Scientist: The target is NADH-quinone oxidoreductase subunit C from Cytophagales, possibly just one domain of it, and the binder is a nanobody, with both chains numbered straight along the sequence.
Target sequence: MQFEDIVKLLQEKLKPAVNIETDMGATPQAIIVPAAHIAQICQILQENPSMYFDYLACITALDNGFEAGTLEVIYNLYSISYNFQLMIKVSVTRNKPGEPLPSIPTVSHLWQAANWHEREAYELVGIHFTGHPDLRRILLPVDWEGHPLRTDYVEPASYHGISTYE
Starting nanobody, our first parent sequence: QVQLVESGGGLVQAGDSLRLSCAASGLTSSDYWMGWFRQAPGREREFVASIIIDFPFIYGTDSVKGRFAISRDNAKNTMYLQMNSLKPEDTAVYYCAAADLYGYPGSDLYWGQGTQVTVSS

Structure prediction before any mutation:
């Protein structure tokens, strides 16, 4: 099964409500999906007899900056059984200061590895994963303020002297 | 060296049950993908089921789903395929496979030698 076949199958199963875009310049080639549909799309990819994406290798989150105005989440999926790989990109509007974090549905019910990866993305970039069973920090102290991989992040003045992390 | 040894195959009647076992040795971590494939005479090898830790996946037509179950005893490094209500079309050589998930992009699988399952009508 080729990348184009995967896209065609997804688009047929999601008609007419969801449009799948592609990023042919990505390595591996990627699909671009709306945040609201990521869990539905991942479930199709995992359960479909022709694809069976049974392994989530990682979830990576990025802040694309103020000019782009988006945060991005990248899912690297493998079908070990069929030796396929797929990259999925999700963009969400970057929140303004003081606004709630942008939300993306969790995929932690589909792959156990997503539990840890979503917590890391939440902590470092500041994306809320709706439905995650235990969305809390894992690298920094639980009372740490801010998301270090945001482009506007400023380290606290007390970071080195009065850190709540010890 | 990872080694996989299947057991539990044999000749049975339609409607019978069998439990296949795959004993693994040489695993360097607990983070292995393990799976079952089968190959009937004159057909391509097909995927049956896989498990990562305790996260099982069952693949196949509706006739396979609900009849087969995969499980893993991590203490014994042994994976099981419970096959119920067997049909003549389940006749095949069943292979155990494993992949080391550490540093994985889709590289080589480790394979067992296979165990024959024959279901007479």
């Amino acid at each position: 099964m080729q990348f184009e076949d995967i896209v065609k199958l997804l688009q047929e199963k999601l008609k007419p409500a969801v449009n799948i875009e592609t990023d042919m310049g990505a390595t591996p080639q990627a699909i671009i999906v709306p945040a609201a549909h990521i869990a539905q799309i991942c479930q199709i990819l995992q359960e479909n007899p022709s694809m069976y994406f049974d392994y989530l290798a990682c979830i990576t989150a990025l802040d694309n900056g103020f000019e782009a105005g988006t945060l991005e989440v990248i899912y690297n999926l493998y079908s070990i059984s069929y030796n396929f790989q797929l990259m999925i990109k999700v963009s969400v509007t970057r929140n303004k200061p003081g606004e709630p974090l942008p939300s993306i549905p969790t995929v932690s019910h589909l792959w156990q590895a997503a539990n840890w990866h979503e917590r890391e993305a939440y902590e470092l970039v500041g994306i809320h994963f709706t439905g995650h069973p235990d969305l809390r920090r894992i690298l920094l102290p639980v009372d740490w303020e801010g998301h270090p991989l945001r482009t506007d992040y400023v380290e606290p003045a007390s970071y080195h002297g009065i850190s709540t992390y010890e | 060296q990872v080694q996989l040894v299947e057991s539990g195959g044999g000749l049975v009647q339609a409607g019978d049950s069998l439990r296949l076992s795959c004993a693994a040795s040489g695993l360097t971590s607990s983070d292995y993908w393990m799976g079952w494939f089968r190959q009937a005479p004159g057909r391509e090898r097909e995927f049956v089921a896989s498990i990562i830790i305790d996260f099982p996946f069952i693949y196949g037509t509706d006739s396979v789903k609900g009849r087969f179950a995969i499980s893993r005893d991590n203490a014994k490094n042994t994976m099981y395929l419970q096959m119920n209500s067997l049909k003549p079309e389940d006749t095949a050589v069943y292979y155990c496979a494993a992949a080391d998930l550490y540093g994985y992009p889709g590289s080589d699988l480790y394979w067992g030698q296979g165990t024959q399952v024959t279901v007479s009508s």
Structures and effects here are computed, not measured: each effect we quote rests on an interface score from a structure prediction model. First variant: phenylalanine 57 to proline with glycine 106 to proline. Is it expected to keep, gain or lose binding?

Colleague: Likely to lose binding, by a large predicted margin, so the parent sequence stays. In the parent, the binder's Phe57, in CDR2, lies against the target's Gln46, while Gly106, in CDR3, has no lasting contact. The variant gets no docked arrangement the model trusts. Proline is smaller than phenylalanine and not aromatic, which may cost the Gln46 contact, but the two swaps can't be separated.

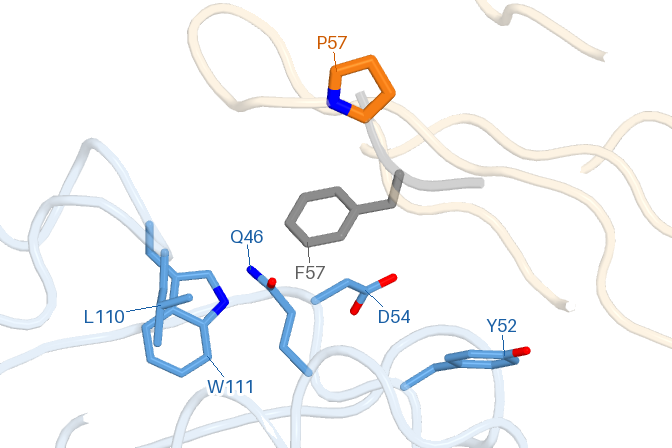
Phenylalanine 57 to proline near the target's Gln46, Asp54 and Trp111, with the old side chain gray, the new one orange and the target's residues blue. These views use one predicted model apiece and draw its polar contacts as dashes; the discussion ignores those that don't recur across predictions.

Scientist: What happens to affinity when tyrosine 59 to tryptophan and alanine 99 to aspartate go into that same parent?

Colleague: Predicted affinity falls, again by a lot, and the parent sequence is unchanged. The binder's Tyr59, in CDR2, rests on the target's Tyr52; Ala99, in CDR3, only grazes Ile80. With both swaps, the predicted placement is no longer reliable. One plausible reason is that Asp99 puts a charge beside greasy Ile80, though the larger Trp59 could equally be at fault.

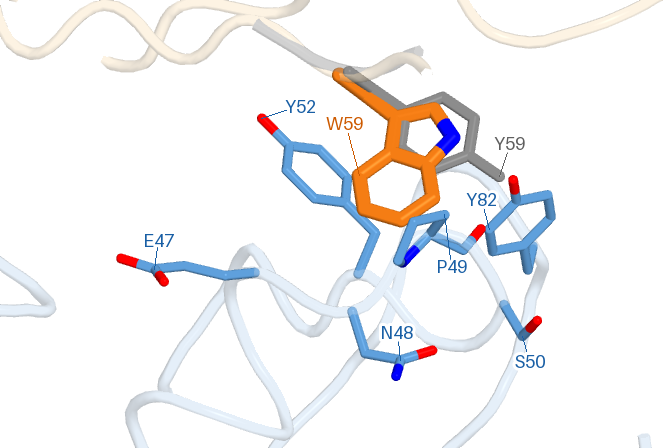
Tyrosine 59 to tryptophan, with the variant laid onto the earlier design's pose, near the target's Tyr52, Pro49 and Tyr82.

Scientist: Does pairing tyrosine 104 to serine with leucine 109 to isoleucine leave affinity intact?

Colleague: No, predicted affinity drops steeply, and the parent stays. Both residues are in CDR3. Tyr104 covers the target's Tyr78 and Ile80, and Leu109 makes slight contact with Ile80. The variant has no dependable pose. Serine is too small to replace tyrosine's aromatic surface, which may matter here, but the isoleucine came along too.

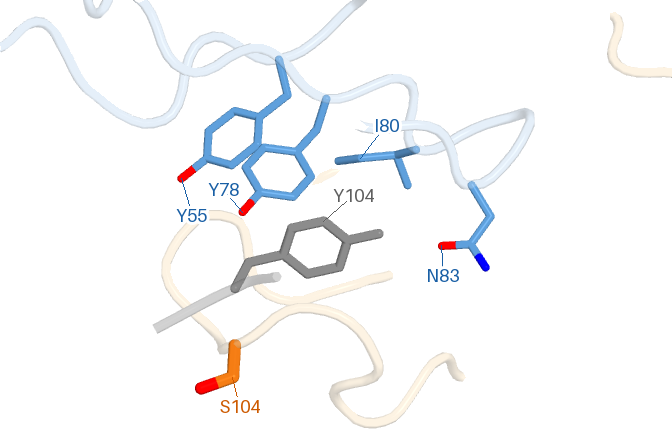
Tyrosine 104 to serine, with the variant laid onto the earlier design's pose, near the target's Tyr78, Ile80 and Tyr55.

Scientist: Next, four swaps: isoleucine 53 to tyrosine, phenylalanine 55 to tryptophan, leucine 101 to phenylalanine and tyrosine 104 to arginine. Keep, gain or lose?

Colleague: Likely to lose binding, and heavily; the parent sequence carries on. Ile53 and Phe55, in CDR2, have no firm contacts to lose. In CDR3, Leu101 sits against the target's Tyr55 and Tyr104 against Tyr78 and Ile80. The model can't place this variant with confidence. Three larger aromatic side chains plus a new charge may simply not fit, but no single swap can be blamed.

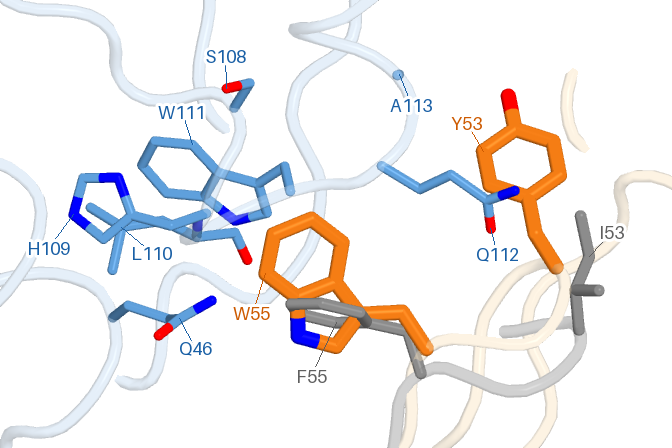
Phenylalanine 55 to tryptophan and isoleucine 53 to tyrosine near the target's His109, Leu110, Trp111 and Gln112.

Scientist: What happens to affinity with serine 50 to threonine and phenylalanine 57 to leucine, both in CDR2?

Colleague: Predicted affinity holds about steady, so the parent sequence is kept. Ser50 gives up its hydrogen bond to the target's Asp54, and Thr50 only brushes Asp54 and Ser81. Leu57 touches Gln46 more lightly than Phe57 did. In exchange, the binder's Ile52 now meets Asp54 and its Phe55 meets His109. These are modest changes in size, and the gains may offset the losses.

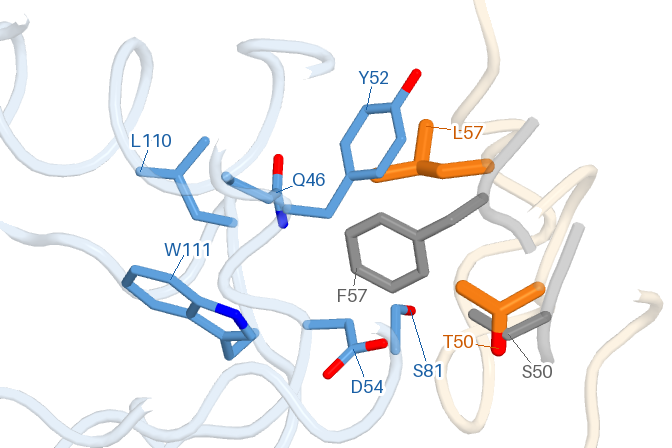
Phenylalanine 57 to leucine and serine 50 to threonine near the target's Gln46, Asp54 and Ser81.

Scientist: Does phenylalanine 55 to tyrosine, combined with glycine 106 to proline, leave affinity intact?

Colleague: No, predicted affinity actually increases, by a plain margin, and this variant becomes the new parent sequence. Phe55 had no steady contact. Tyr55's side chain hydrogen-bonds to the target's backbone at His109 and Leu110 and lies against Leu110 and Gln112. Pro106, where glycine touched nothing, now meets the target's Tyr55, Tyr78 and Ile80. The added hydroxyl and the added nonpolar surface both look useful, but their shares are unknown. Proline at 106 is evidently tolerable here, which makes proline at 57 the likelier fault in the first variant.

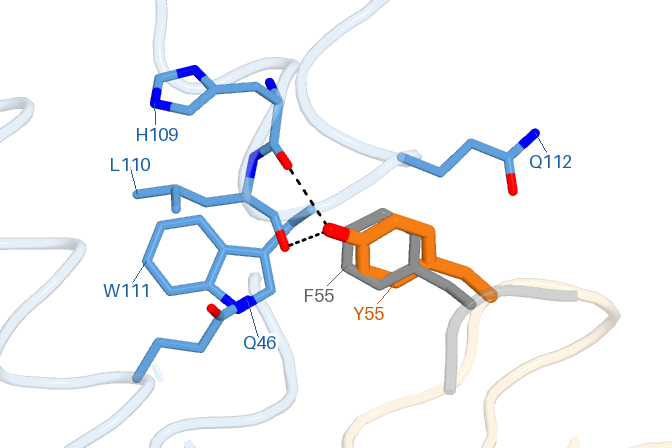
Phenylalanine 55 to tyrosine near the target's His109, Leu110 and Gln112.

Scientist: From this new parent, phenylalanine 57 to arginine with aspartate 108 to tyrosine. Keep, gain or lose?

Colleague: Likely to lose binding, by a plain rather than drastic amount, so the parent stays. Phe57 now touches the target's Gln46 and Asp54. Arg57 leaves both, hydrogen-bonding instead to the backbone of His109 and Leu110 and resting on Leu110. Position 108, in CDR3, has no firm contact before or after. The contacts don't settle whether the arginine or the tyrosine costs more.

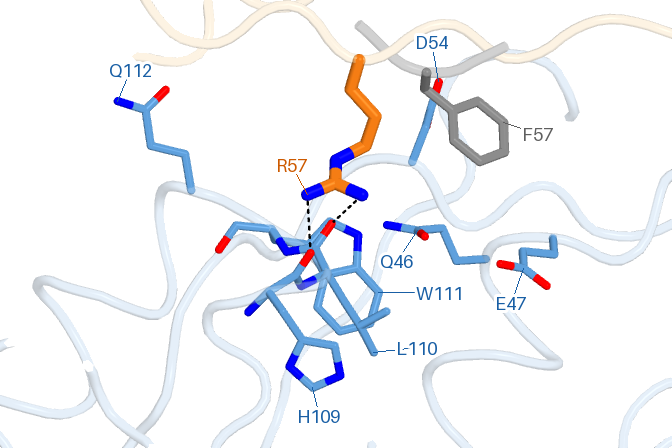
Phenylalanine 57 to arginine near the target's Gln46, Asp54, His109 and Leu110.

Scientist: What happens to affinity with isoleucine 53 to threonine, proline 56 to glycine, phenylalanine 57 to arginine and tyrosine 104 to serine?

Colleague: Predicted affinity rises, by a large margin, and this becomes the parent sequence. Arg57 touches the target's Gln46 this time, as well as hydrogen-bonding to the backbone of His109 and Leu110. Thr53 grazes Gln112, and Gly56 touches nothing. Ser104 gives up the parent tyrosine's contact with the target's Ala57. Elsewhere, the binder's Asp54 now meets Trp111 and hydrogen-bonds to the backbone of Gln112, and Phe47 reaches Tyr82. Some contacts go: Trp33 and Phe37 leave Ser81, and Ser50 loses its hydrogen bond to the target's Asp54. The new polar contacts probably outweigh these losses, but four swaps share the credit.

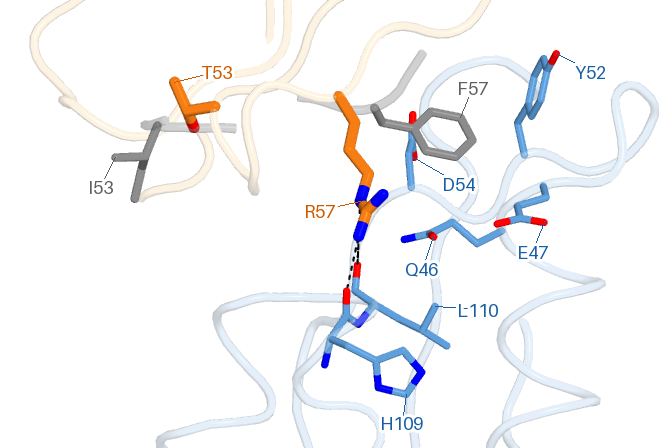
Phenylalanine 57 to arginine and isoleucine 53 to threonine near the target's Gln46, His109 and Leu110.

Scientist: With that as parent, does tryptophan 33 to proline plus serine 50 to phenylalanine leave affinity intact?

Colleague: No, predicted affinity drops a long way, and the parent is retained. Trp33, in CDR1, hydrogen-bonds to the target's Asp54 and covers Ile80; Ser50 lightly touches Asp54 and Ser81. The variant yields no convincing pose. Proline has neither tryptophan's aromatic surface nor its hydrogen-bonding group, a likely part of the trouble, though bulky Phe50 may add to it.

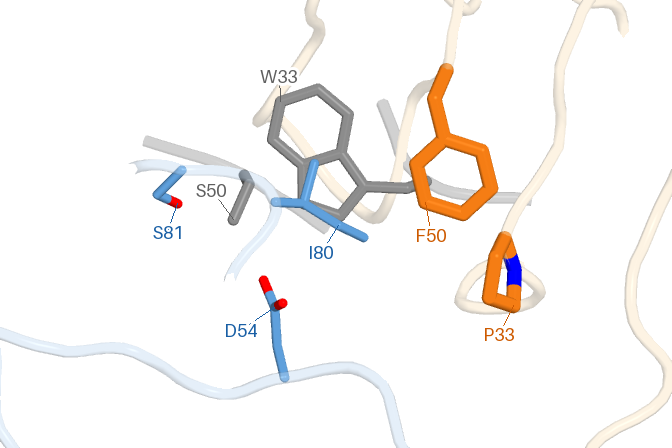
Tryptophan 33 to proline and serine 50 to phenylalanine near the target's Asp54, Ile80 and Ser81.

Scientist: Tryptophan 33 to tyrosine, tyrosine 55 to phenylalanine, arginine 57 to tyrosine and proline 106 to glycine: keep, gain or lose?

Colleague: Likely to lose binding, again severely; the parent sequence stands. In it, Tyr55 hydrogen-bonds to the backbone of the target's Ser108 and lies along His109 to Gln112, while Pro106 covers Tyr55, Tyr78 and Ile80. The variant has no trusted pose. Phe55 lacks the hydroxyl and Tyr57 lacks arginine's charge, so polar contacts with the target's backbone may be lost. The four swaps can't be ranked.

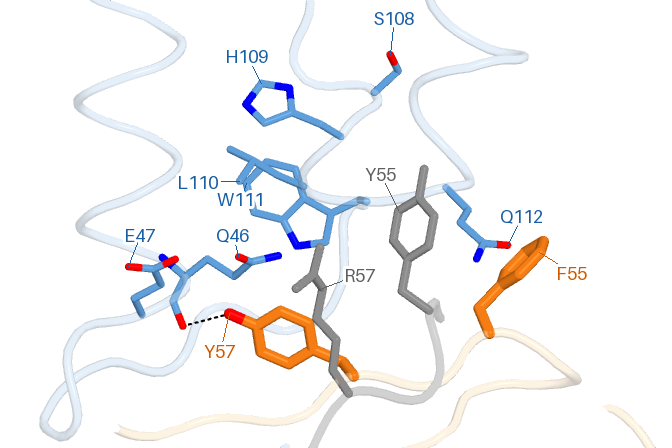
Arginine 57 to tyrosine and tyrosine 55 to phenylalanine near the target's Gln46, Ser108, His109 and Leu110.

Scientist: Keep the first three of those swaps, leave proline 106 alone, and add leucine 109 to glutamate. What happens to affinity?

Colleague: Predicted affinity falls just as badly, and the parent remains. The model again finds no pose it can stand behind. Leu109 only skims the target's Ile80, where a charged glutamate seems a poor match. Since Pro106 is intact here, its loss isn't needed for failure. The three shared swaps are suspects as a group.

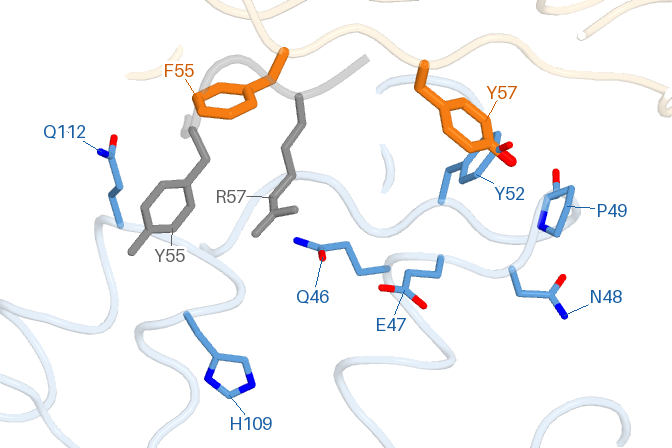
Tyrosine 55 to phenylalanine and arginine 57 to tyrosine, with the variant laid onto the earlier design's pose, near the target's Gln46, His109 and Gln112.

Scientist: Does this set leave affinity intact: tyrosine 55 to isoleucine, tyrosine 59 to valine, leucine 101 to methionine and serine 107 to arginine?

Colleague: No, predicted affinity drops sharply, so the parent is kept. This time there is a pose to read. Ile55 touches the target's Asp54 and Trp111 but has no hydrogen bond to Ser108. Val59 keeps only a bond from its own backbone to Tyr52. Met101 still meets Tyr55 and adds Ile80, and Arg107 touches nothing steadily. Unchanged Arg57 loses Gln46 and both its hydrogen bonds. Replacing two tyrosines with smaller, nonpolar side chains probably weakens this edge, though the swaps came together.

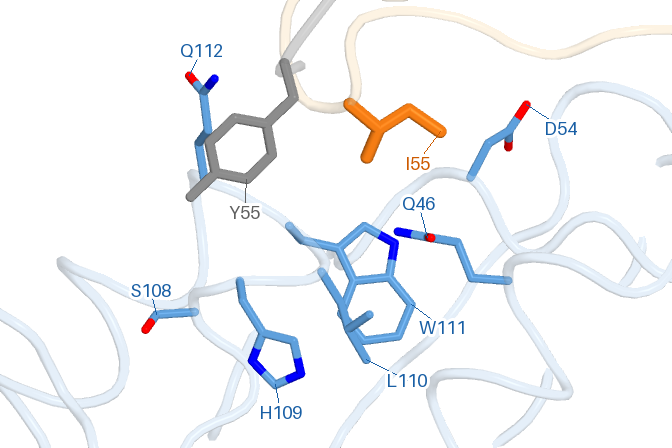
Tyrosine 55 to isoleucine near the target's Asp54, Ser108, Leu110 and Trp111.

Scientist: Serine 50 to tyrosine with proline 105 to leucine: keep, gain or lose?

Colleague: Likely to lose binding, by a large margin, and the parent sequence holds. That isn't obvious from position 50 alone, as Tyr50 gains contact with the target's Asp54 and a hydrogen bond to its backbone. Trp33 and Phe37 also reach Ser81. But the binder's Asp54 loses Trp111 and Gln112, Phe47 loses Tyr82, and Leu105 meets Tyr78 more weakly than Pro105 did. The bulk of Tyr50 may displace better contacts nearby.

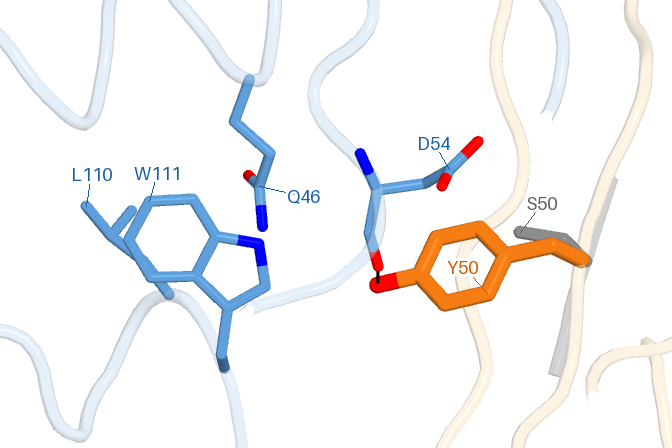
Serine 50 to tyrosine, with the old binder laid onto the new pose, near the target's Asp54, Gln46 and Trp111.

Scientist: What happens to affinity with tyrosine 55 to glutamate, leucine 101 to histidine, proline 105 to serine and leucine 109 to methionine?

Colleague: Predicted affinity falls steeply, and the parent is unchanged. No credible pose emerges. Three of these positions normally offer aromatic or nonpolar surface to the target's Leu110, Tyr55 and Tyr78. The swaps make them more polar, or charged in glutamate's case, which probably suits those neighbors poorly. Which one matters most is unresolved.

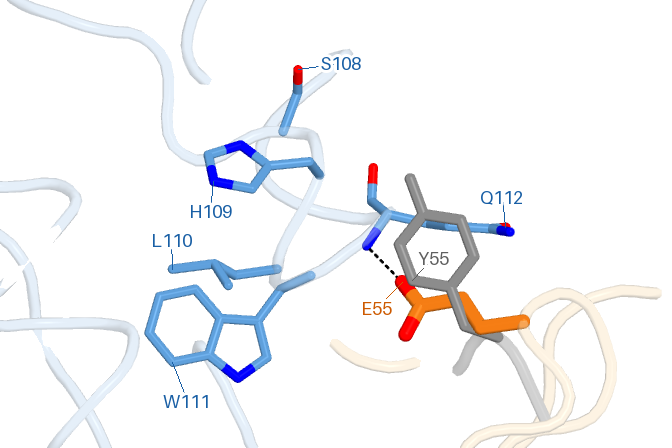
Tyrosine 55 to glutamate near the target's Ser108, His109, Leu110 and Gln112.

Scientist: Does serine 50 to glutamine, tyrosine 55 to phenylalanine, arginine 57 to serine and proline 106 to leucine leave affinity intact?

Colleague: No, predicted affinity drops greatly, and the parent sequence stays. The model offers no reliable placement. Ser57 is much shorter than arginine and uncharged, so it probably can't span Gln46, His109 and Leu110 as Arg57 does. The other three swaps may contribute as well.

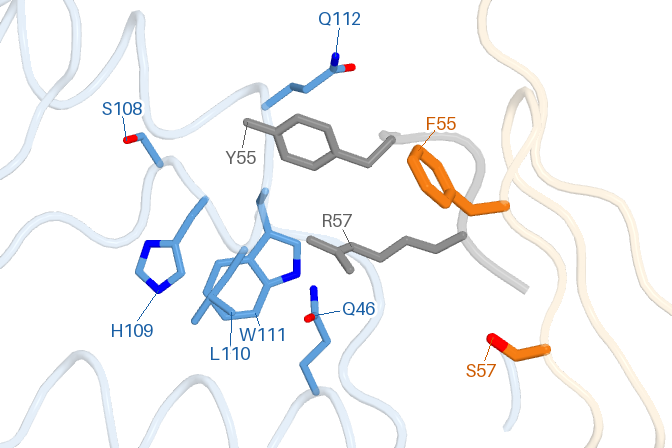
Tyrosine 55 to phenylalanine and arginine 57 to serine, with the variant laid onto the earlier design's pose, near the target's Gln46, His109 and Leu110.

Scientist: So which sequence is the overall best?

Colleague: The current parent, which carries Thr53, Tyr55, Gly56, Arg57, Ser104 and Pro106. It is predicted to bind far better than the starting nanobody, with a confident modelled interface.
Final sequence: QVQLVESGGGLVQAGDSLRLSCAASGLTSSDYWMGWFRQAPGREREFVASIITDYGRIYGTDSVKGRFAISRDNAKNTMYLQMNSLKPEDTAVYYCAAADLYGSPPSDLYWGQGTQVTVSS

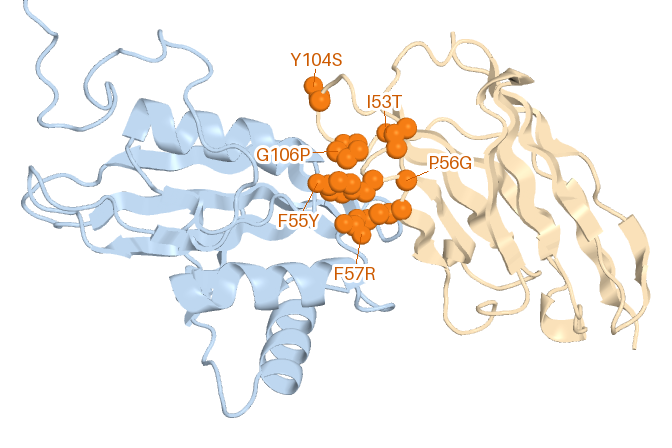
The whole final complex, with the target pale blue, the binder pale orange and the side chains that differ from the start shown as orange spheres.

Scientist: What does this target want from a binder?

Colleague: The predictions favor polar reach on one side and snug nonpolar cover on the other. In CDR2, Tyr55 and Arg57 hydrogen-bond to the target's backbone from Ser108 to Leu110, and the binder's Asp54, never swapped, does so at Gln112. Position 55 seems to want an aromatic ring with a hydroxyl: phenylalanine, tryptophan, isoleucine and glutamate appear only in weaker designs. Arginine at 57 depends on its surroundings, since it also appears in a losing pair.

Trp33 serves the target's Asp54 and Ile80, and Tyr59 serves Gln46, Tyr52 and Asp54. In CDR3, Leu101, Pro105 and Pro106 give compact nonpolar cover to Tyr55, Tyr78 and Ile80. Every replacement tried at these five positions in the final design came in a losing group, so the case for each is suggestive, not isolated.

Position 50 favors something small: threonine is roughly neutral, while phenylalanine, tyrosine and glutamine all sit in losing variants. Position 104 can be serine, at least alongside the other final swaps. The things to avoid are proline at 33 or 57, bulk at 50, and charge at 55 or 109, with the reminder that most of these were tested in company.